Target, ribosomal RNA small subunit methyltransferase J from Gammaproteobacteria (possibly a single domain): MSDLVVLQRSDSASSELLANRLRVPLVENAAHHQGLMLSYVNNRLTLSRPSSRESGTVCVDFNDAKLNFRLTQSLSREAVVKAVGGCVSHQQASLAPPHLIDATAGLGQDAFILAAAGWQVSLVEQSPVVHALLEDGLRRAREAVAVSDINQQLSAPIARQWRMLKQILARLTLCEPGDSAVVLPSLESASVIYLDPMFPGRGKAARVKKNRFLLQQLHGAEATGEGLLPVALKLTAKVVVKRPRLALPLGGLTPASSLTGKTSRFDIYVGTEEQPD

Starting design, a 92-residue minibinder: SEREMIANALSMFFMDDNPLISKAAQRVHKDLFIDEDDEGDYDDDDDEGSLNSDEMKEGLRLLARAARAKGTEPMRLAAKAVEDFLATYKGR

Structure prediction before any mutation:
Amino acid sequence: MSDLVVLQRSDSASSELLANRLRVPLVENAAHHQGLMLSYVNNRLTLSRPSSRESGTVCVDFNDAKLNFRLTQSLSREAVVKAVGGCVSHQQASLAPPHLIDATAGLGQDAFILAAAGWQVSLVEQSPVVHALLEDGLRRAREAVAVSDINQQLSAPIARQWRMLKQILARLTLCEPGDSAVVLPSLESASVIYLDPMFPGRGKAARVKKNRFLLQQLHGAEATGEGLLPVALKLTAKVVVKRPRLALPLGGLTPASSLTGKTSRFDIYVGTEEQPD
Amino acid sequence: SEREMIANALSMFFMDDNPLISKAAQRVHKDLFIDEDDEGDYDDDDDEGSLNSDEMKEGLRLLARAARAKGTEPMRLAAKAVEDFLATYKGR
Repeated sequence: MSDLVVLQRSDSASSELLANRLRVPLVENAAHHQGLMLSYVNNRLTLSRPSSRESGTVCVDFNDAKLNFRLTQSLSREAVVKAVGGCVSHQQASLAPPHLIDATAGLGQDAFILAAAGWQVSLVEQSPVVHALLEDGLRRAREAVAVSDINQQLSAPIARQWRMLKQILARLTLCEPGDSAVVLPSLESASVIYLDPMFPGRGKAARVKKNRFLLQQLHGAEATGEGLLPVALKLTAKVVVKRPRLALPLGGLTPASSLTGKTSRFDIYVGTEEQPD
Repeated sequence: SEREMIANALSMFFMDDNPLISKAAQRVHKDLFIDEDDEGDYDDDDDEGSLNSDEMKEGLRLLARAARAKGTEPMRLAAKAVEDFLATYKGR
């Protein structure tokens, strides 16, 4: 339990609904609060720990410069894209994109890259707090795309960037919050289930991102993902698990193969064939 | 912040039709934000080296000129963000 509160700033209706949904206190003053805090800052839902400058803040933004930079790089060279089966051809992505479930969506970064690579991605996030951050990020990005659609003054390169974002967002579906063991079986069959479970930090903060540090404070022991891998293996033929490069396989289960990157490893498991509806 | 402003300005050029401009924006962004961008895990055997101070300044000047040449209000704001950053840039 992370002593979480919602701070009411200027958007009182949204903050009140959020606090009620999360069953956490709604406060008007965080001067004495030592735990985690959610608040809307410039219409952006933000997670922070006000007592710790080292933690920073977490806000999902699917139109930030970091993601836009990754989109300029060859997506086929992304280890996560290779691990799930590579980029989807333009024609197949337009007609019948293959379905992938990101079962530990987190802040949605890997799901966004996989959608950019042409996959139809269902995002599953069990943490109600992380789910709210993700939902807010998707809402804002979709609103921004809608505004860009009616702006006739955009240069051709800028208009192409907005069209790319629009295509990516169209391939992302955030599932309703709930127990992942219940949500996964309820989804349409997927060619791949992807897991990126939380893992213990290995040392100095230089190798742990600030957003991952705050998320670890929310998740606790259930963030390991050990219980979710057996569930995923019963639902699809291919399960991909992201691990720290040197970590043991999740739950002691030997993968069929692995793809090793510079900092991460992707363990690939062969599961049960897709079940017919 | 100034880092957010420069990041946003660079991103406006990532897909510019002139490859000199788009490559400069991508290289400058990569060099400025290398410590913050480790979400991707690339199979990257042909990694380009970092930019030295002169290369960084040249890239920033090129982008500021490109932005001003386009003449729109968003591009004037981008040019100002780049020029302001350049004026205080100390190098590594």

The site centers on a helical stretch of the target bearing Ala65, Asn68, Phe69 and Thr72, alongside Arg160, Gln161 and Met164. The binder's first two helices and the loop between them rest here. A long acidic binder loop reaches toward the target's Lys66, Arg77, Lys82, Lys209 and residues 261–264. All structures and binding effects described here are computed, and none has been measured. Each mutant alters the binder and is compared with the current lead, initially the starting design.

## Mutant 1: His29Asp

His29, in the binder's second helix, packs against target Ala65 and Phe69. Aspartate here is computed to be strongly unfavorable, and no reliable binding pose emerges. A carboxylate is probably a poor partner for these nonpolar side chains.

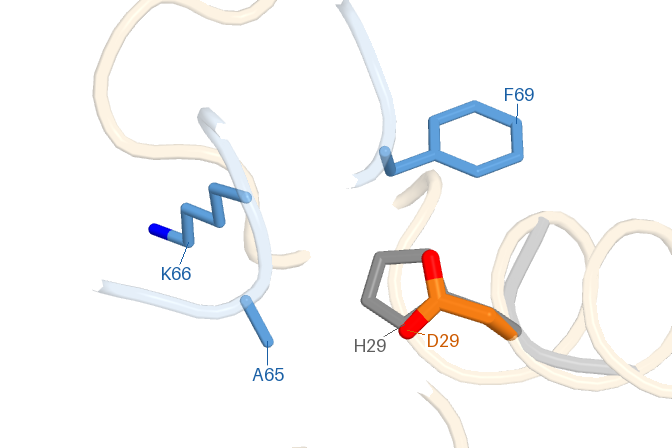
His29Asp overlaid on the earlier pose near target Ala65, Lys66 and Phe69, with the old side chain gray, the new one orange and target residues blue. Dashes in these pictures mark polar contacts in a single prediction; only those that persist from model to model count as bonds in the text.

## Mutant 2: His29Glu

The same histidine, lying against target Ala65 and Phe69, becomes glutamate. This mutant comes out far behind in the prediction, also without a dependable pose. Extra reach evidently does not make an acid acceptable here.

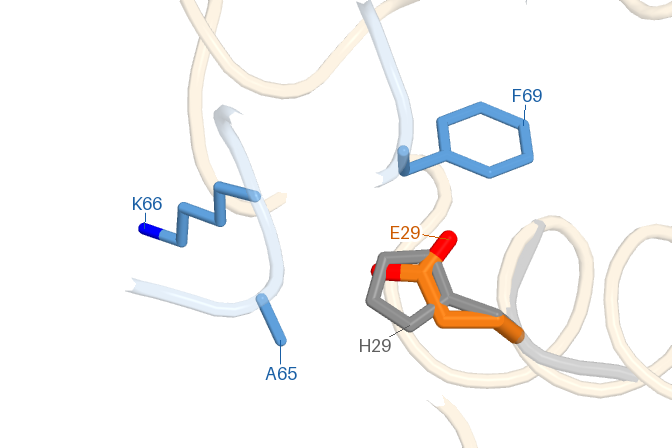
His29Glu overlaid on the earlier pose near target Ala65, Lys66 and Phe69.

## Mutant 3: Glu39Pro

Glu39, in the acidic loop, only grazes target Arg70 and Lys242. Proline is expected to make little difference, so the lead stays. Pro39 has no lasting contact. Binder Asp41 gains a hydrogen bond to target Ser264, while binder Glu36 loses its salt bridge to target Lys66. The glutamate at 39 was probably contributing little.

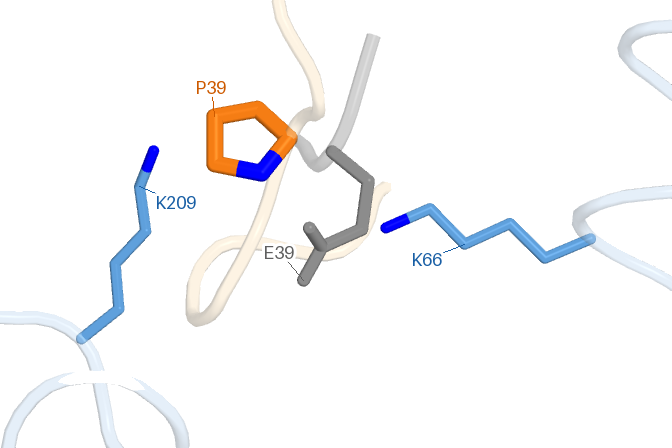
Glu39Pro near target Lys66 and Lys209, with the old binder overlaid on the new pose.

## Mutant 4: Asp38Glu and Asp43Trp

In the same loop, Asp38 rests against target Lys209. Asp43 forms a salt bridge with target Lys82 and backbone hydrogen bonds with target Arg77. Together the mutations are expected to hurt badly, and the binder cannot be placed with confidence. Trading a charge pair for a bulky ring is a plausible cause, but neither mutation is tested alone.

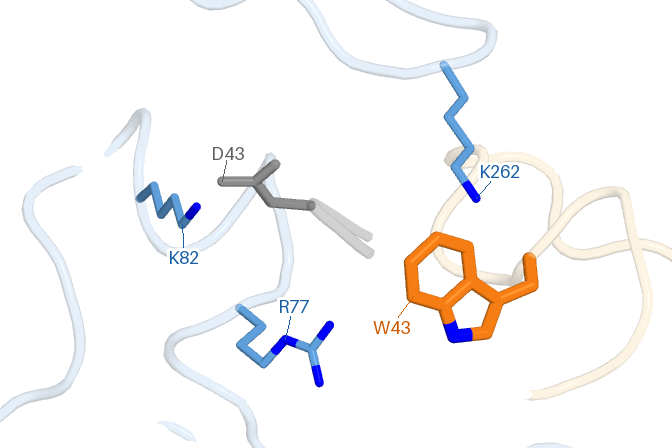
Asp43Trp overlaid on the earlier pose near target Arg77, Lys82 and Lys262.

## Mutant 5: Glu39His

Glu39, with its glancing contacts to target Arg70 and Lys242, now becomes histidine. The prediction is roughly level, and the lead is unchanged. His39 merely brushes target Phe69 and Arg70. Binder Asp41 again gains a hydrogen bond to target Ser264, and binder Asp43 loses a backbone bond to target Arg77. Tolerance of both proline and histidine suggests a peripheral position.

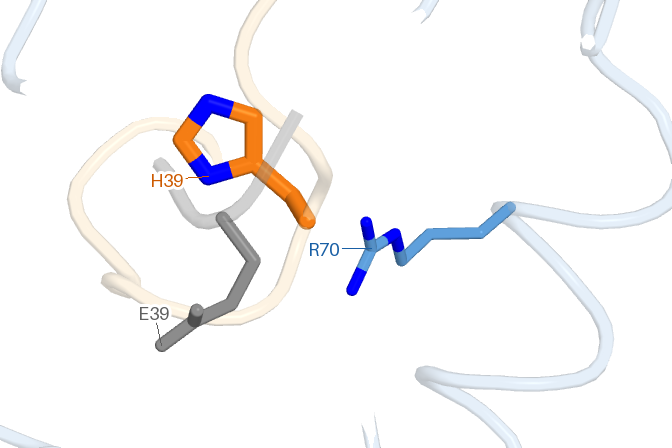
Glu39His near target Arg70, with the old binder overlaid on the new pose.

## Mutant 6: Met15Phe

Met15, just past the binder's first helix, packs against target Gln161 and Met164, and its backbone hydrogen-bonds to target Arg160. Phenylalanine is computed to be favorable, and this mutant becomes the current lead. Phe15 keeps those contacts and adds target Leu71 and Thr72, although binder His29 slips off target Ala65. The broad, nonpolar ring likely fills the space between the target helices more completely.

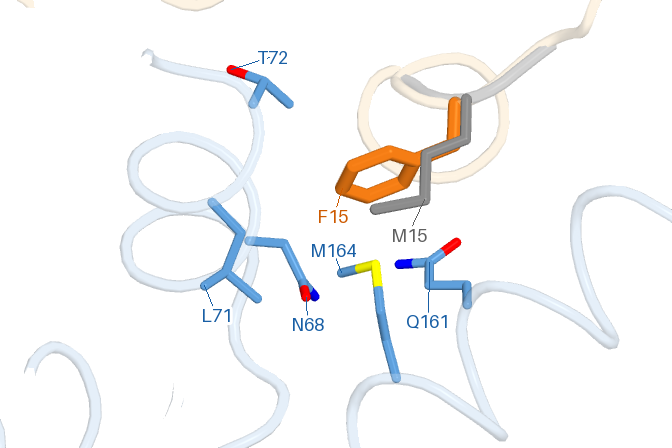
Met15Phe among target Asn68, Leu71, Thr72, Gln161 and Met164.

## Mutant 7: Glu4Lys and Asp37Asn

Glu4, in the first helix, lightly touches target Arg44, and Asp37, in the acidic loop, skims target Lys66 and Val208. The pair comes out behind in the prediction and is dropped. Lys4 makes no sustained contact, while Asn37 packs against target Phe69. Both mutations remove negative charge near basic target residues, which may explain the loss, though their shares are unknown.

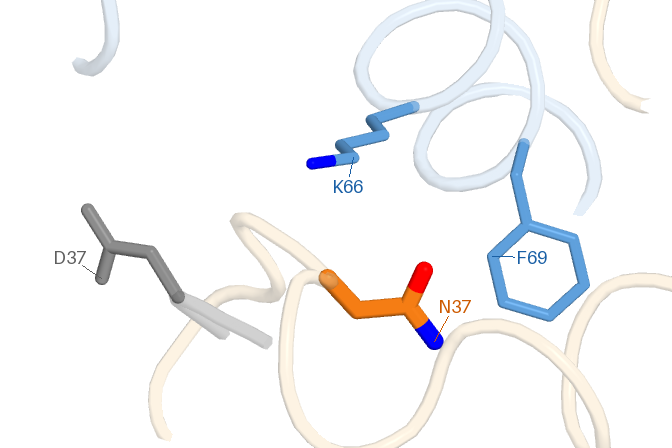
Asp37Asn near target Lys66 and Phe69, with the old binder overlaid on the new pose.

## Mutant 8: Phe14Gln and Asp45Tyr

Phe14, in the first helix, packs against target Asn68, Phe69 and Thr72, whereas loop residue Asp45 has no regular partner. The combination is computed to be highly unfavorable and yields no trustworthy pose. Replacing a well-packed ring with a polar amide is the likelier cause, but Asp45Tyr cannot be ruled out.

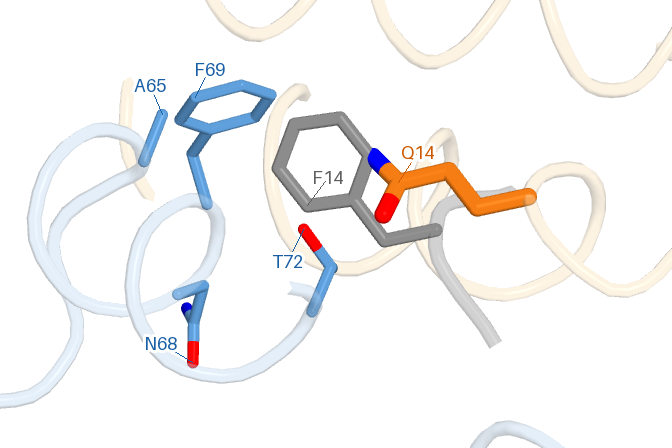
Phe14Gln overlaid on the earlier pose near target Ala65, Asn68, Phe69 and Thr72.

## Mutant 9: Ser11Glu

Ser11, in the first helix, sits against target Ala65. Glutamate is expected to hurt severely, leaving the binder's placement uncertain. It would probably press a charge against the alanine's methyl group, close to the target's acidic Asp64.

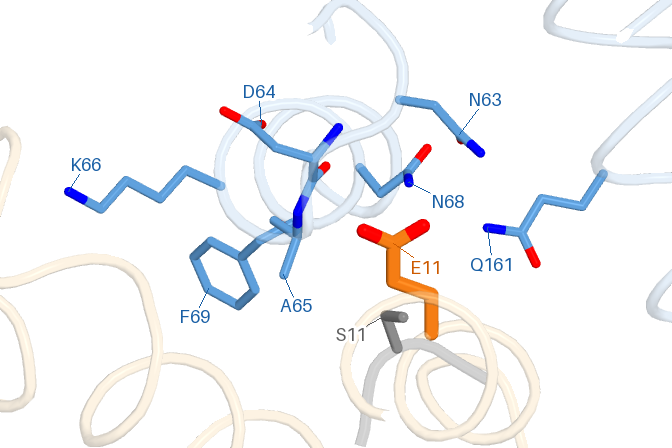
Ser11Glu overlaid on the earlier pose near target Asp64, Ala65, Asn68 and Gln161.

## Mutant 10: Ser11Met

The same serine beside target Ala65 becomes methionine. The mutant comes out ahead in the prediction and takes over as the current lead. Met11 packs against both Ala65 and Asn68 of the target. Binder Met12, His29 and Ile34 gain packing on target Ile158, Ala65 and Phe69, respectively, though some polar contacts of the acidic loop disappear. A longer, uncharged side chain seems to cover this surface better, so glutamate's problem was probably charge rather than size.

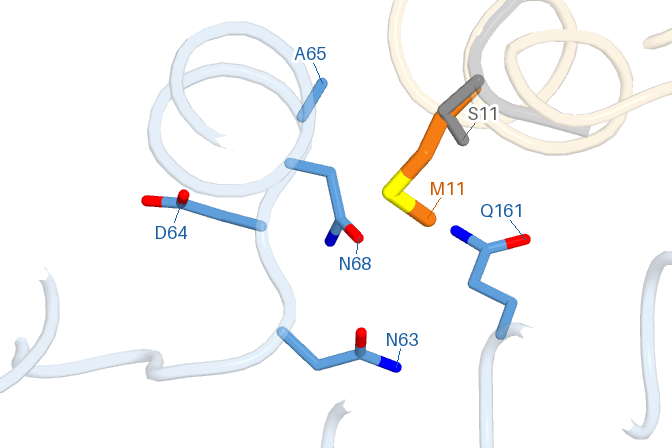
Ser11Met near target Asp64, Ala65, Asn68 and Gln161.

## Mutant 11: Asp37Met and Asp43Gly

In the current lead, Asp37 barely reaches target Arg207 and Lys209, and Asp43 pairs with target Lys82. The prediction puts this double mutant far behind, with no convincing pose. Removing acids that face basic residues may be responsible, and glycine could also loosen the loop. The two effects cannot be separated.

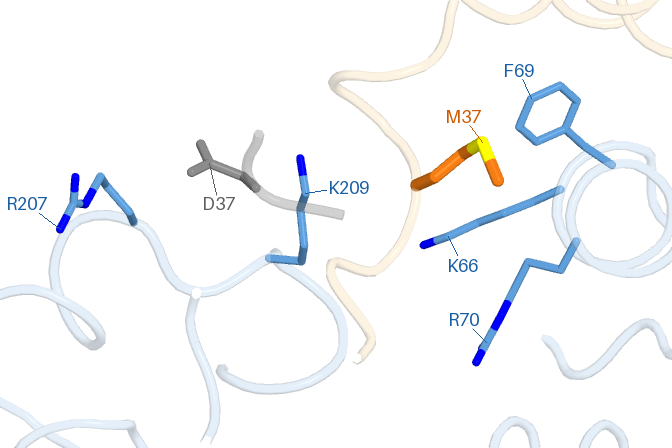
Asp37Met overlaid on the earlier pose near target Lys66, Arg70, Arg207 and Lys209.

## Mutant 12: Met11Ser and Asp41Asn

Met11 packs against target Ala65 and Asn68, and loop residue Asp41 hydrogen-bonds to the backbone of target Lys262 and Ser264. This pair is computed to be unfavorable and is not kept. Ser11 retains only Ala65, Asn41 just grazes Lys262, and binder Met12, Gln26 and His29 lose packing. An amide may hold backbone NH groups less well than a carboxylate, but undoing Ser11Met could by itself explain the result.

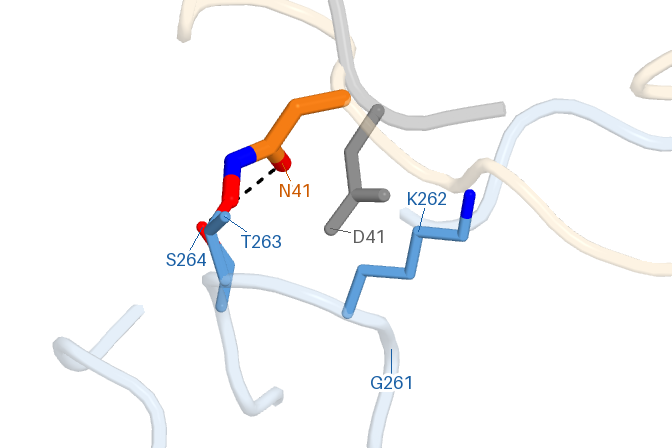
Asp41Asn near target Gly261, Lys262, Thr263 and Ser264.

## Mutant 13: Met11Lys

Met11, resting on target Ala65 and Asn68, becomes lysine, which is similarly long but positively charged. The mutation is expected to hurt greatly, and no credible pose is found. With glutamate also faring poorly, the likely lesson is that this spot resists burying either charge.

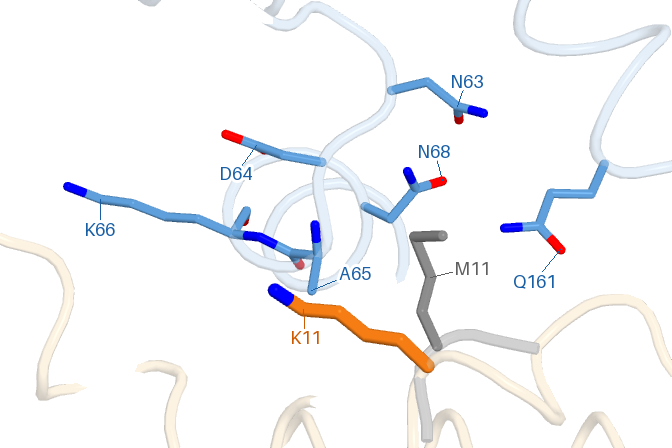
Met11Lys overlaid on the earlier pose near target Asp64, Ala65, Lys66 and Asn68.

## Mutant 14: His29Phe and Glu73Ala

His29 packs against target Ala65 and Phe69, while Glu73, in the binder's fourth helix, has no persistent target contact. The pair is computed to be favorable and becomes the current lead. Phe29 keeps both contacts and adds target Lys66, and Ala73 stays off the interface. Binder Ile34 also gains Lys66, while binder Met12 and Gln26 lose some packing. A nonpolar ring plausibly suits a patch that disfavors both acids, although Glu73Ala may contribute too.

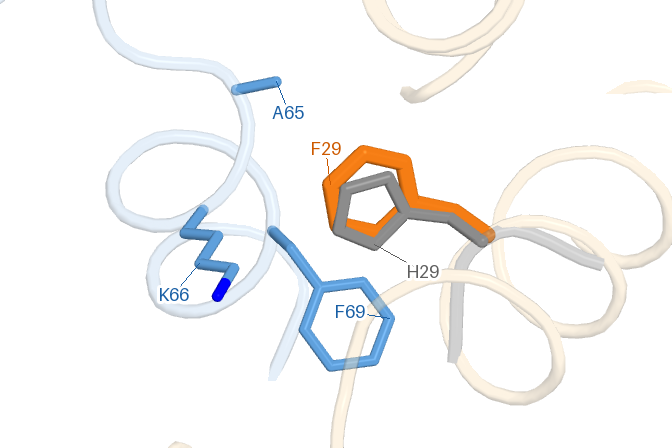
His29Phe near target Ala65, Lys66 and Phe69.

## Mutant 15: Pro19Arg and Ser53Asp

Neither Pro19, in the binder's second helix, nor Ser53, in its third, keeps contact with the target. The prediction places this mutant ahead, making it the current lead. The new side chains stay clear of the target too, so contacts do not explain the gain. An effect on the binder's own fold is possible.

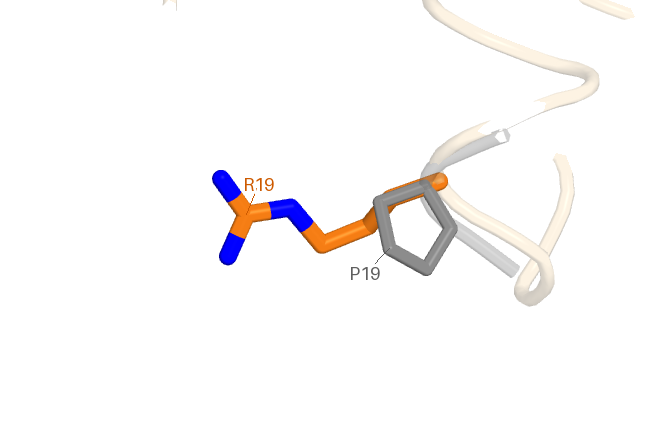
Pro19Arg, with no target residue close enough to be drawn.

## Mutant 16: Phe15Tyr

Phe15 packs against target Leu71, Thr72, Gln161 and Met164. Adding a hydroxyl to its ring is expected to hurt, so phenylalanine stays. Tyr15 loses Leu71 while keeping the other contacts. The polar tip probably fits poorly beside the leucine, which methionine also fails to reach.

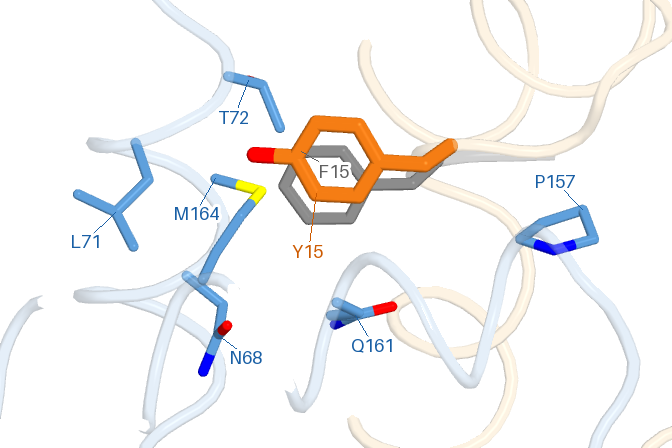
Phe15Tyr among target Leu71, Thr72, Gln161 and Met164.

## The final design and what the target wants

Mutant 15 is the best overall, carrying Ser11Met, Met15Phe, Pro19Arg, His29Phe, Ser53Asp and Glu73Ala. It comes out far ahead of the starting design in the prediction, with a confidently modelled interface.

Final sequence: SEREMIANALMMFFFDDNRLISKAAQRVFKDLFIDEDDEGDYDDDDDEGSLNDDEMKEGLRLLARAARAKGTAPMRLAAKAVEDFLATYKGR

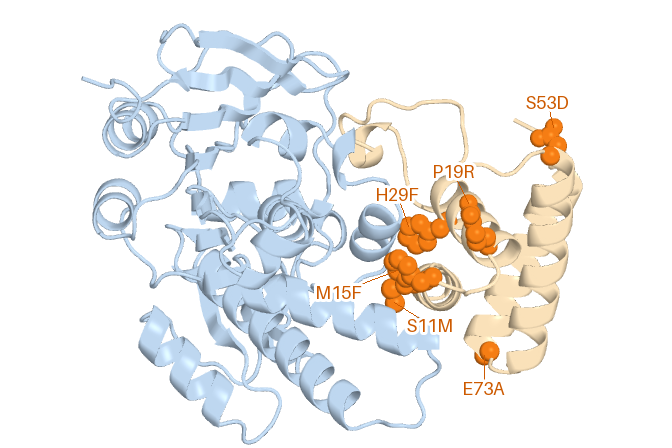
The final complex, with the target pale blue, the binder pale orange and side chains that differ from the start as orange spheres.

The predictions favor a nonpolar binder face over target Ala65, Asn68, Phe69 and Thr72. Binder position 11 does best with methionine, and position 15 with phenylalanine, reaching target Leu71 and Met164. Phenylalanines at 14 and 29 complete this face, though both were varied to or from that residue only in double mutants. Binder Met12, Gln26, Lys30 and Ile34 add packing around them.

Beyond this core, the models favor keeping acids. Binder Asp17 pairs with target Arg160, Asp35 with Lys209, and Asp38 with Lys66 and Lys209. Binder Asp41 hydrogen-bonds to target residues 262–264, and binder Tyr42 to target Glu78. Binder position 39 tolerates both substitutions tried.

The predictions argue against either charge at binder position 11, an acid at 29 and a ring hydroxyl at 15. They also counsel caution in removing binder Asp37, Asp41 or Asp43, although each was replaced only alongside another mutation.